# Reshaping a minibinder for bacterial phospholipase D

The target is a bacterial phospholipase D, or possibly one domain of it: MGLFGSSSPAPAEAYFSPGMACLQQIVHRFVSVRKTVDVCVFTITDDRIASAILAAHRRKVALRIITDNDKAFDLGSDIARFQDAGIAVKIDRTPAHMHHKFAIFDRARLVNGSYNWTRSATDVNAENIIDTGDPALVTAFAAEFERLWKSL

The starting design is a minibinder of 63 residues: DRDRDRDGDRERHRRERRRLKEEFGLSELEVEVYLPVMVLLPPPASPEAALRVARQLIAEYAQ

Backbone model:
């Protein structure tokens, strides 16, 4: 923690798919997180990521999840698993889609990009994420998360 | 459609969970901790290696 969390922000890095790089970075953040995750992701269907979310919850990490209503009730939905485990989940019920794909780890790291949390985003689609500790970006996305969380 | 992807993904996950319990002897908690990190690690060289990693993770997460 202190080795990488000195007075300057940790470097921003980009990852791309198809391939495992985006998935691996997202899972790495869930495995490493200590206190909180705010997730704002349009589609969450990849069981590898769902397992990482559930493991973080079992470790008592405080999780909040916003996702889109079109995917919450699909067959095989991971959203039902999160709700059953007691994770705080809010579903966008508006006609316009909530199309974000970001998560904030320990109020210090932002993962954001085009990458839905799906197996097709790993295996087929050309997607990207940026992983950054930039405090200005973390603050801006945390405010957007709160705006959505309170409105739902 | 994405429904087929979910069914296949869930079945692969169930098989891997069962393998970890039955072939590698991991407890339910050990599986829950190890399964997510398998994406980040090479395949374990032995059941003992997998157990060591799972137990190390449990100890680290308890801090």
């Amino acid at each position: 923690m202190g080795l990488f969390g000195s007075s300057s922000p940790a470097p921003a890095e980009a990852y791309f798919s198809p391939g495992m790089a985006c998935l691996q970075q997202i899972v790495h953040r869930f495995v490493s997180v200590r206190k909180t995750v705010d997730v704002c992701v349009f589609t969450i269907t990849d069981d590898r990521i769902a397992s990482a979310i559930l493991a973080a919850h079992r470790r008592k990490v405080a999780l909040r999840i916003i996702t889109d209503n079109d995917k919450a009730f699909d067959l095989g939905s991971d959203i039902a698993r999160f709700q059953d485990a007691g994770i705080a989940v809010k579903i966008d019920r508006t006609p316009a889609h909530m199309h974000h794909k970001f998560a904030i780890f320990d109020r210090a790291r932002l993962v954001n990009g085009s990458y839905n949390w799906t197996r097709s985003a790993t295996d087929v689609n050309a997607e990207n994420i940026i992983d950054t500790g930039d405090p200005a970006l973390v603050t801006a996305f945390a405010a957007e998360f709160e705006r959505l969380w309170k409105s739902l | 459609d994405r429904d087929r992807d979910r069914d296949g993904d869930r079945e692969r996950h169930r098989r891997e969970r069962r393998r970890l319990k039955e072939e590698f002897g991991l407890s339910e908690l050990e599986v829950e901790v190890y399964l997510p990190v398998m994406v980040l690690l090479p395949p374990p060289a032995s059941p003992e290696a997998a157990l060591r990693v799972a137990r190390q993770l449990i100890a680290e997460y308890a801090q």

The site spans helices and loops of the target. Leu23, Val27, Val31, Ala52 and Ala55 offer a nonpolar surface beside Ser51, while Asp47, Asp78 and several arginines supply both kinds of charge. The binder meets them with an N-terminal loop and three helices.

All structures and binding effects here are computed predictions, not experimental findings. Each variant is compared with its parent, the best design so far.

## 1. L29Q and Y61E

For the L29Q, Y61E variant, the predicted verdict is an equivalent binder. In the binder's second helix, Leu29 rests against target Arg58, whereas Gln29 finds no steady partner. In its third helix, Glu61 lies against target Arg59 as the tyrosine does. New contacts with target Ala55 and Met20 may offset the loss. The parent stays.

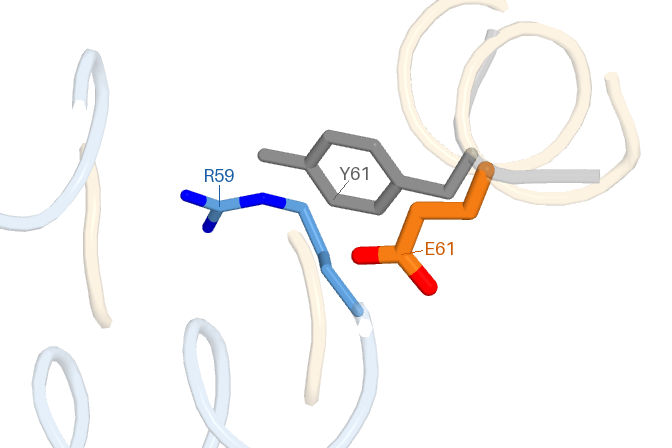
Y61E beside target Arg59, with the old binder laid onto the new pose, the old side chain in gray, the new one in orange and the target in blue. In every panel, a dashed line is a polar contact in that particular model; the text counts only contacts that most of the models share.

## 2. Y61W

The Y61W variant is likely to bind about as well as the parent. The larger ring keeps target Arg59 and also reaches Ala55. The binder shifts, and its N-terminal loop picks up target Phe42 and Thr118, but these additions bring no net benefit and the replacement is not kept.

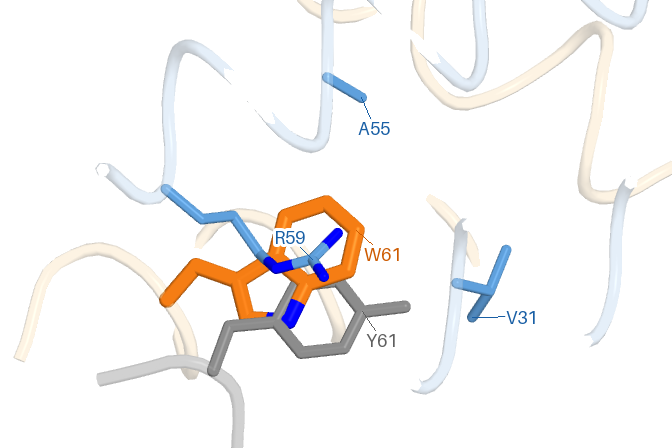
Y61W with target Val31, Ala55 and Arg59.

## 3. R6N

With R6N, the predicted outcome for binding is a decline. The parent's Arg6, in the N-terminal loop, forms a salt bridge with target Asp74, though it also sits near the positive Lys71. Neutral asparagine cannot make that bridge, a possible cause of the decline, but the variant cannot be placed reliably on the target.

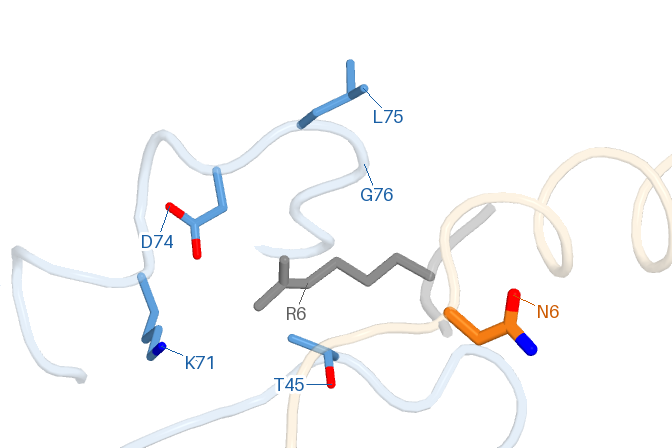
R6N laid onto the parent's pose, near target Lys71 and Asp74.

## 4. D9T

On this prediction, D9T would make binding weaker. Asp9, in the binder's first helix, pairs with target Arg119 while lying close to the acidic Asp46 and Asp47. Threonine removes attraction and repulsion together. The lost salt bridge may matter more, although the variant's pose is too uncertain to confirm it.

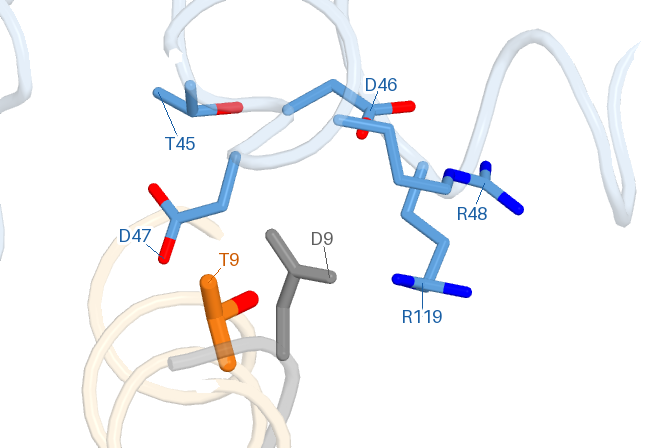
D9T laid onto the parent's pose, near target Asp46, Asp47 and Arg119.

## 5. Y61R

The modelled interface after Y61R is plausibly less stable. An aromatic ring lying against target Arg59 gives way to another arginine. Repulsion is a reasonable guess, but there is no dependable pose to show where the new side chain goes.

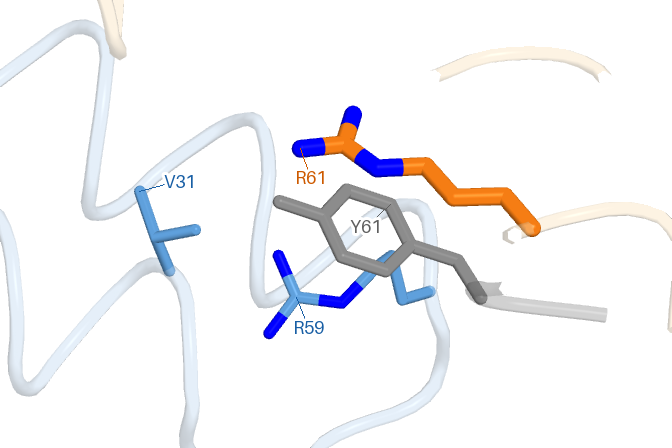
Y61R with target Val31 and Arg59.

## 6. P42S and Y61K

Together, P42S and Y61K seem to leave predicted affinity intact. The binder's loop residue Pro42 has no steady contact, and Ser42 only grazes target Gln24. Lys61 hardly reaches target Arg59, while a shifted pose lets binder Arg2 form a salt bridge with target Asp68. A positive charge at position 61 is therefore tolerable in this setting, perhaps because it keeps its distance. The parent is retained.

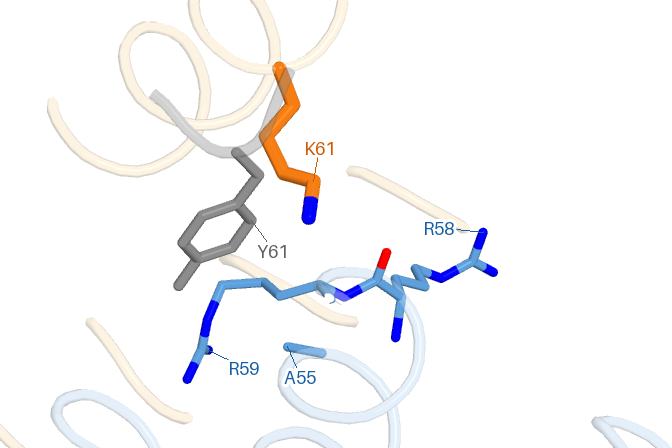
Y61K near target Ala55, Arg58 and Arg59, with the old binder laid onto the new pose.

## 7. D9I and E32P

For the D9I, E32P variant, the predicted verdict is a severely impaired binder. Isoleucine cannot reproduce binder Asp9's salt bridge to target Arg119. Proline replaces a glutamate that touches target Arg58 and, lacking a backbone NH, may disturb the second helix. No reliable pose emerges, and either replacement could be responsible.

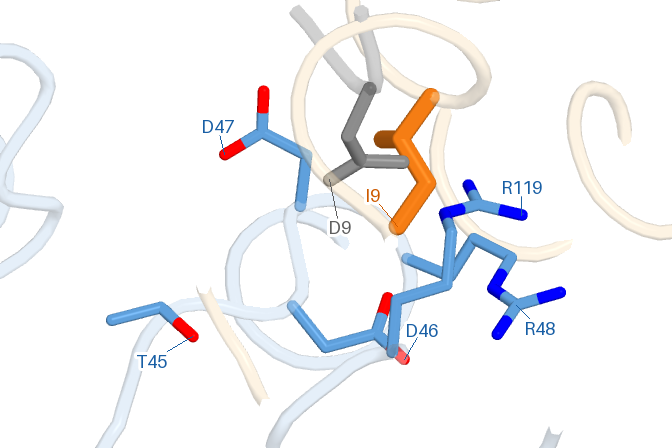
D9I laid onto the parent's pose, near target Asp46, Asp47 and Arg119.

## 8. L40Y

The L40Y variant is predicted to bind less avidly than the parent. Leu40, in the binder's second helix, nestles against target Gln24, Val27 and His28. Tyrosine is longer, flatter and polar at its tip, so it may fit this helical surface poorly, though its placement is uncertain.

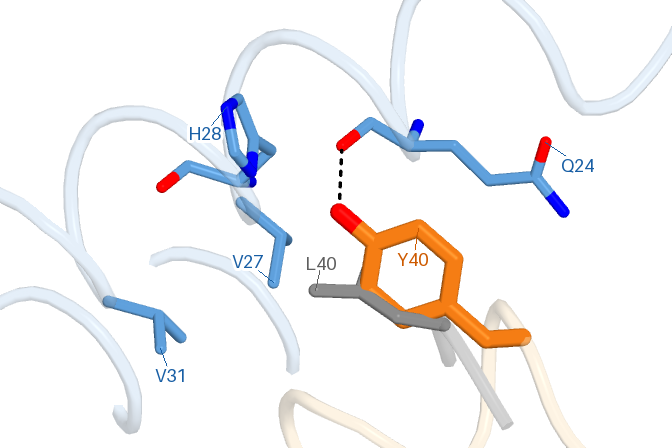
L40Y with target Gln24, Val27, His28 and Val31.

## 9. R10E

With R10E, the computed outcome for binding is a steep decline. Arg10, in the binder's first helix, forms salt bridges with target Asp47 and Asp78 and a hydrogen bond to the backbone of Gly76. The variant has no trustworthy pose, but reversing the charge would put an acid among acids, which probably outweighs any relief near target Arg81.

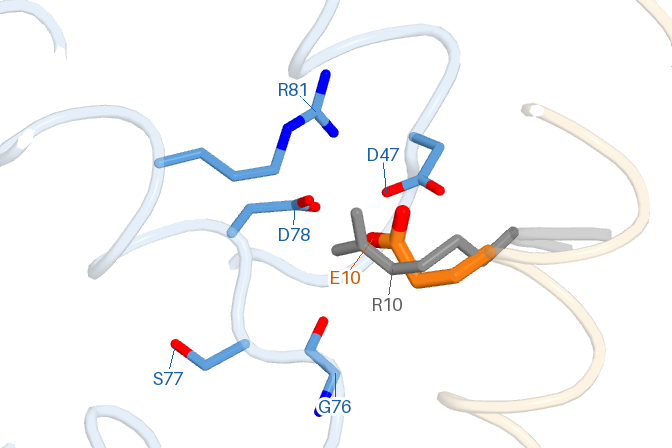
R10E laid onto the parent's pose, near target Asp47, Gly76, Asp78 and Arg81.

## 10. L35I

On this prediction, L35I would make binding about the same. Leu35, in the binder's second helix, only brushes target Ser51, while isoleucine settles against both Ser51 and Arg48. As the pose shifts, binder Glu32 gains a salt bridge to target Arg81 and binder Arg6 loses its bridge to Asp74. The trade appears even, and the starting design remains the parent.

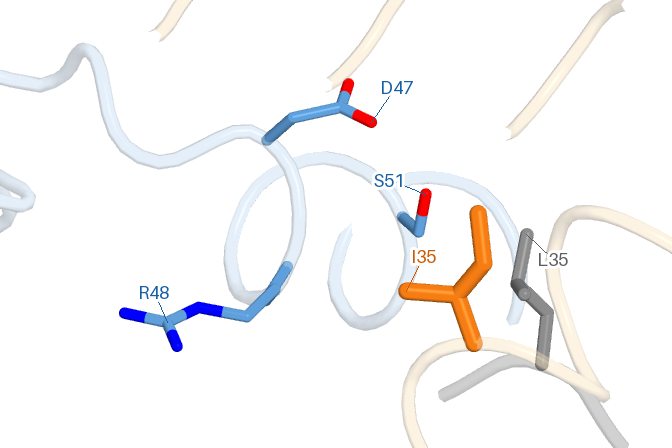
L35I with target Asp47, Arg48 and Ser51.

## 11. P36A

The modelled interface after P36A is plausibly far more stable. Pro36 sits within the binder's second helix against target Ser51 and Ala52. Alanine keeps only Ala52, but the binder resettles: its Glu28 meets target Arg58, its Leu29 reaches Ala55, and its Glu32 hydrogen-bonds to Ser51. Binder Asp9 moves away from the like charge of target Asp46, though its hydrogen bond to Asp47 is lost, as is binder Arg6's bridge to Asp74.

Alanine suits a helix much better than proline does, so the gain may come from how the whole helix sits on the target. This variant becomes the parent.

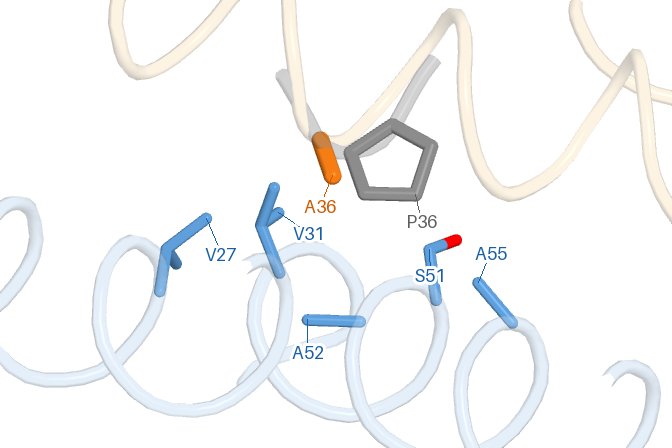
P36A with target Val27, Val31, Ser51, Ala52 and Ala55.

## 12. L57Q

L57Q seems to diminish predicted affinity. Leu57, in the binder's third helix, touches target Val31, and so does glutamine. A polar amide is probably a poorer partner for valine's methyl groups. Binder Tyr61 gains a hydrogen bond to target Arg59 and contact with Val31, apparently too little to compensate.

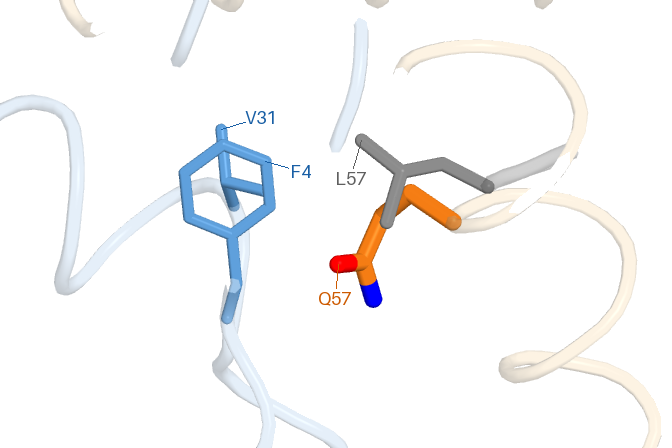
L57Q with target Phe4 and Val31.

## 13. H13Y and E32D

For the H13Y, E32D variant, the predicted verdict is an improved binder. In the binder's first helix, Tyr13 keeps histidine's contact with target Asp47, lies against Arg81, and hydrogen-bonds to both Ser51 and Arg81. In the second helix, the shorter Asp32 retains the hydrogen bond to target Ser51, gives up Leu54, and switches its salt bridge from Arg81 to Arg58.

The pair may work by dividing the two target arginines between them, but neither replacement can be credited alone. Both are carried forward.

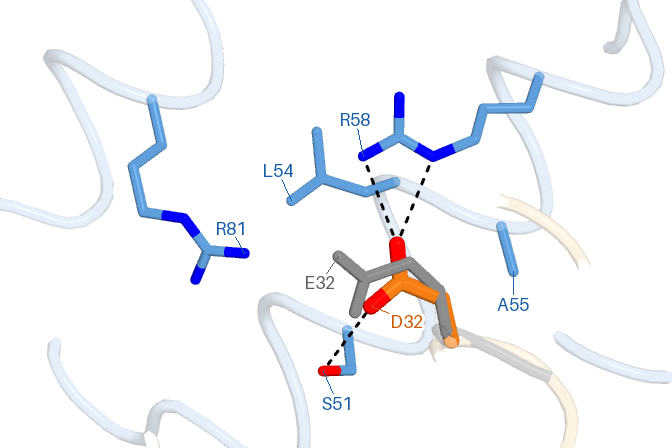
E32D with target Ser51, Leu54, Ala55, Arg58 and Arg81.

## 14. R10Y

The R10Y variant is expected to bind far less avidly than the parent. Tyrosine still touches target Asp47, but loses arginine's salt bridges to Asp47 and Asp78 and its hydrogen bonds to the backbone of Thr45 and Gly76. Binder Tyr13 also loses its hydrogen bond to target Arg81. Taken with R10E, this suggests that the acidic patch needs a positive hydrogen-bond donor.

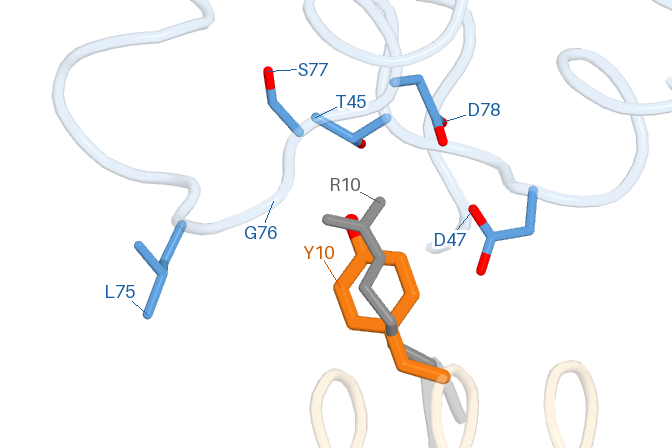
R10Y with target Thr45, Asp47, Gly76 and Asp78.

## 15. L35F

With L35F, the predicted outcome for binding is an improvement. Phenylalanine, like leucine, only skims target Ser51, so direct contact does not explain it. Elsewhere, binder Asp32 adds a salt bridge to target Arg81, while binder Arg10 loses its hydrogen bond to Gly76. The ring may act indirectly, by adjusting how the second helix sits. This variant becomes the parent.

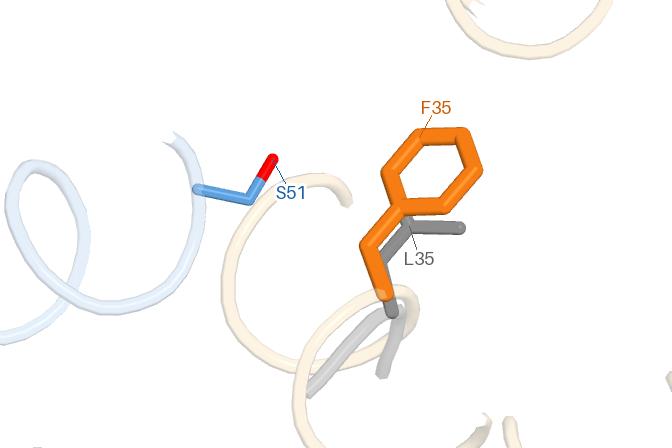
L35F beside target Ser51.

## 16. F24Y and Y61W

On this prediction, F24Y with Y61W would make binding no different. Binder position 24, in the first helix, has no lasting target contact with either ring. Trp61 stays against target Arg59 and exchanges tyrosine's hydrogen bond to the Val31 backbone for packing against that residue, seemingly a fair swap. Neither replacement is kept.

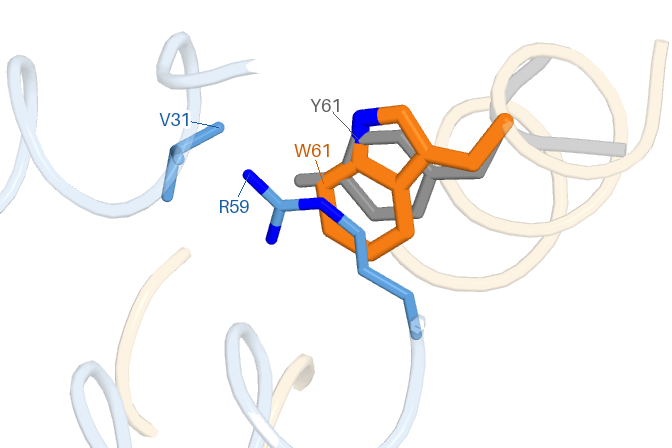
Y61W with target Val31 and Arg59.

## 17. F24Y and R52E

The modelled interface after F24Y and R52E is plausibly as stable as before. Neither binder position engages the target before or after, which may be why even a charge reversal in the third helix is tolerated. The N-terminal loop gains polar contacts with target Asn116 and Asp123 without evident benefit, and the parent stays.

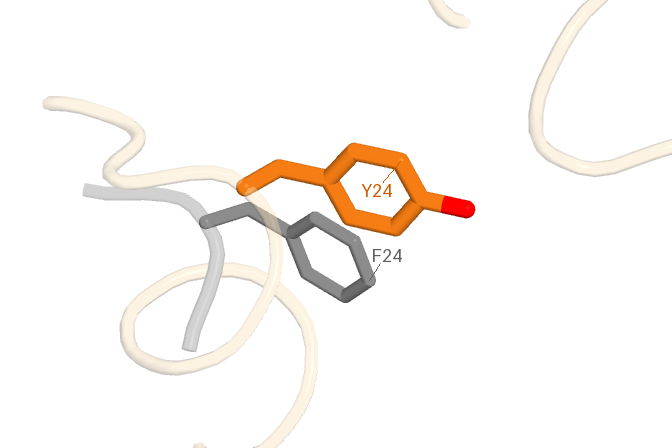
F24Y, with no target residue close enough to be drawn.

## 18. R17D and L57I

R17D with L57I seems to diminish predicted affinity sharply. Arg17, in the binder's first helix, lies near target Arg58 and Arg81, so an acid might look helpful. Yet Asp17 finds no steady partner, and binder Asp32 loses its hydrogen bond to target Ser51. Ile57 preserves leucine's contact with target Val31. The lost bond may contribute, as may the lower helix preference of both new residues, but their effects cannot be separated.

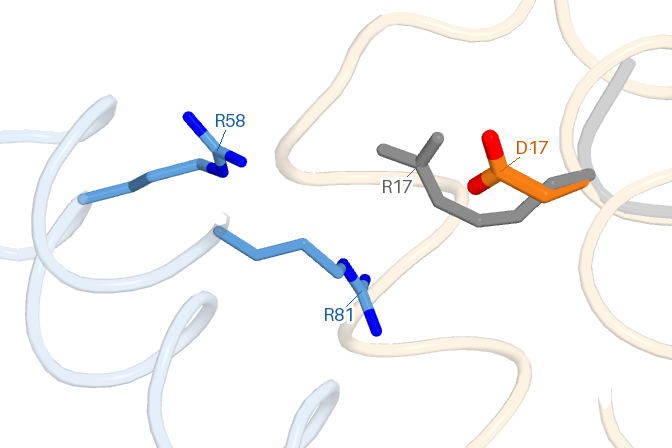
R17D with target Arg58 and Arg81.

## 19. L40Y

For L40Y on the current parent, the predicted verdict is a greatly impaired binder. Tyrosine touches the same target residues as leucine: Gln24, Val27, His28 and Val31. Binder Asp5 loses contact with target Thr45, which hardly explains so large a drop. Since L40Y is unfavorable in two backgrounds, this surface probably prefers leucine's shape and nonpolar character.

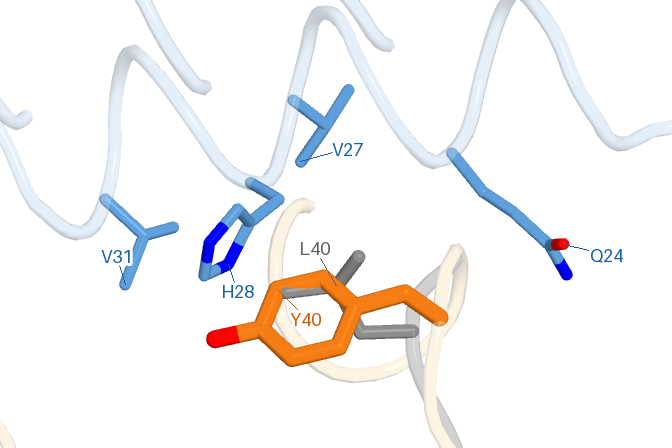
L40Y with target Gln24, Val27, His28 and Val31.

## The resulting design

The best design is variant 15, which carries H13Y, E32D, L35F and P36A and is predicted to bind far better than the start.

Its sequence is: DRDRDRDGDRERYRRERRRLKEEFGLSELEVDVYFAVMVLLPPPASPEAALRVARQLIAEYAQ

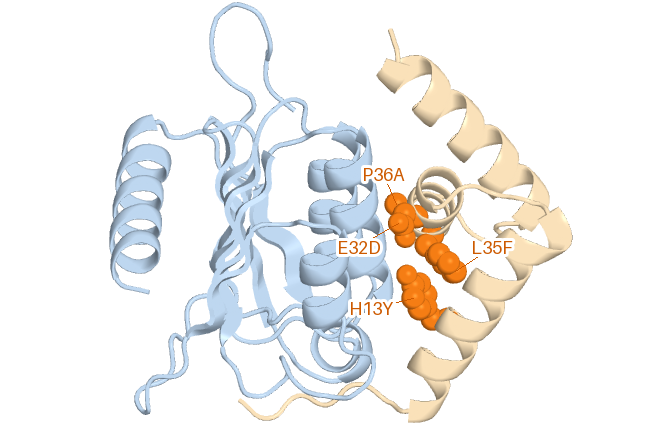
The final complex, with the target in pale blue, the binder in pale orange and the side chains that differ from the start as orange spheres.

## What this target wants from a binder

The predictions favor a second helix that lies well along the target's helical surface. Alanine in place of proline at binder position 36 gives the largest gain, and phenylalanine at 35 helps despite little direct contact. Leucine is preferred to tyrosine at 40 and to glutamine at 57, both facing target Val31. Binder Val39 also covers this surface, although no variant tests it.

On the charged side, they favor arginine at binder position 10 for target Asp47 and Asp78, and aspartate at 9 for target Arg119. Tyrosine at 13 and aspartate at 32 are favored as a pair, engaging target Ser51, Arg58 and Arg81. Binder position 61 accepts several side chains, though arginine fares worse.

The predictions argue against removing the charges at binder positions 9 and 10, leaving proline within the second helix, putting polar groups at 40 or 57, and combining R17D with L57I.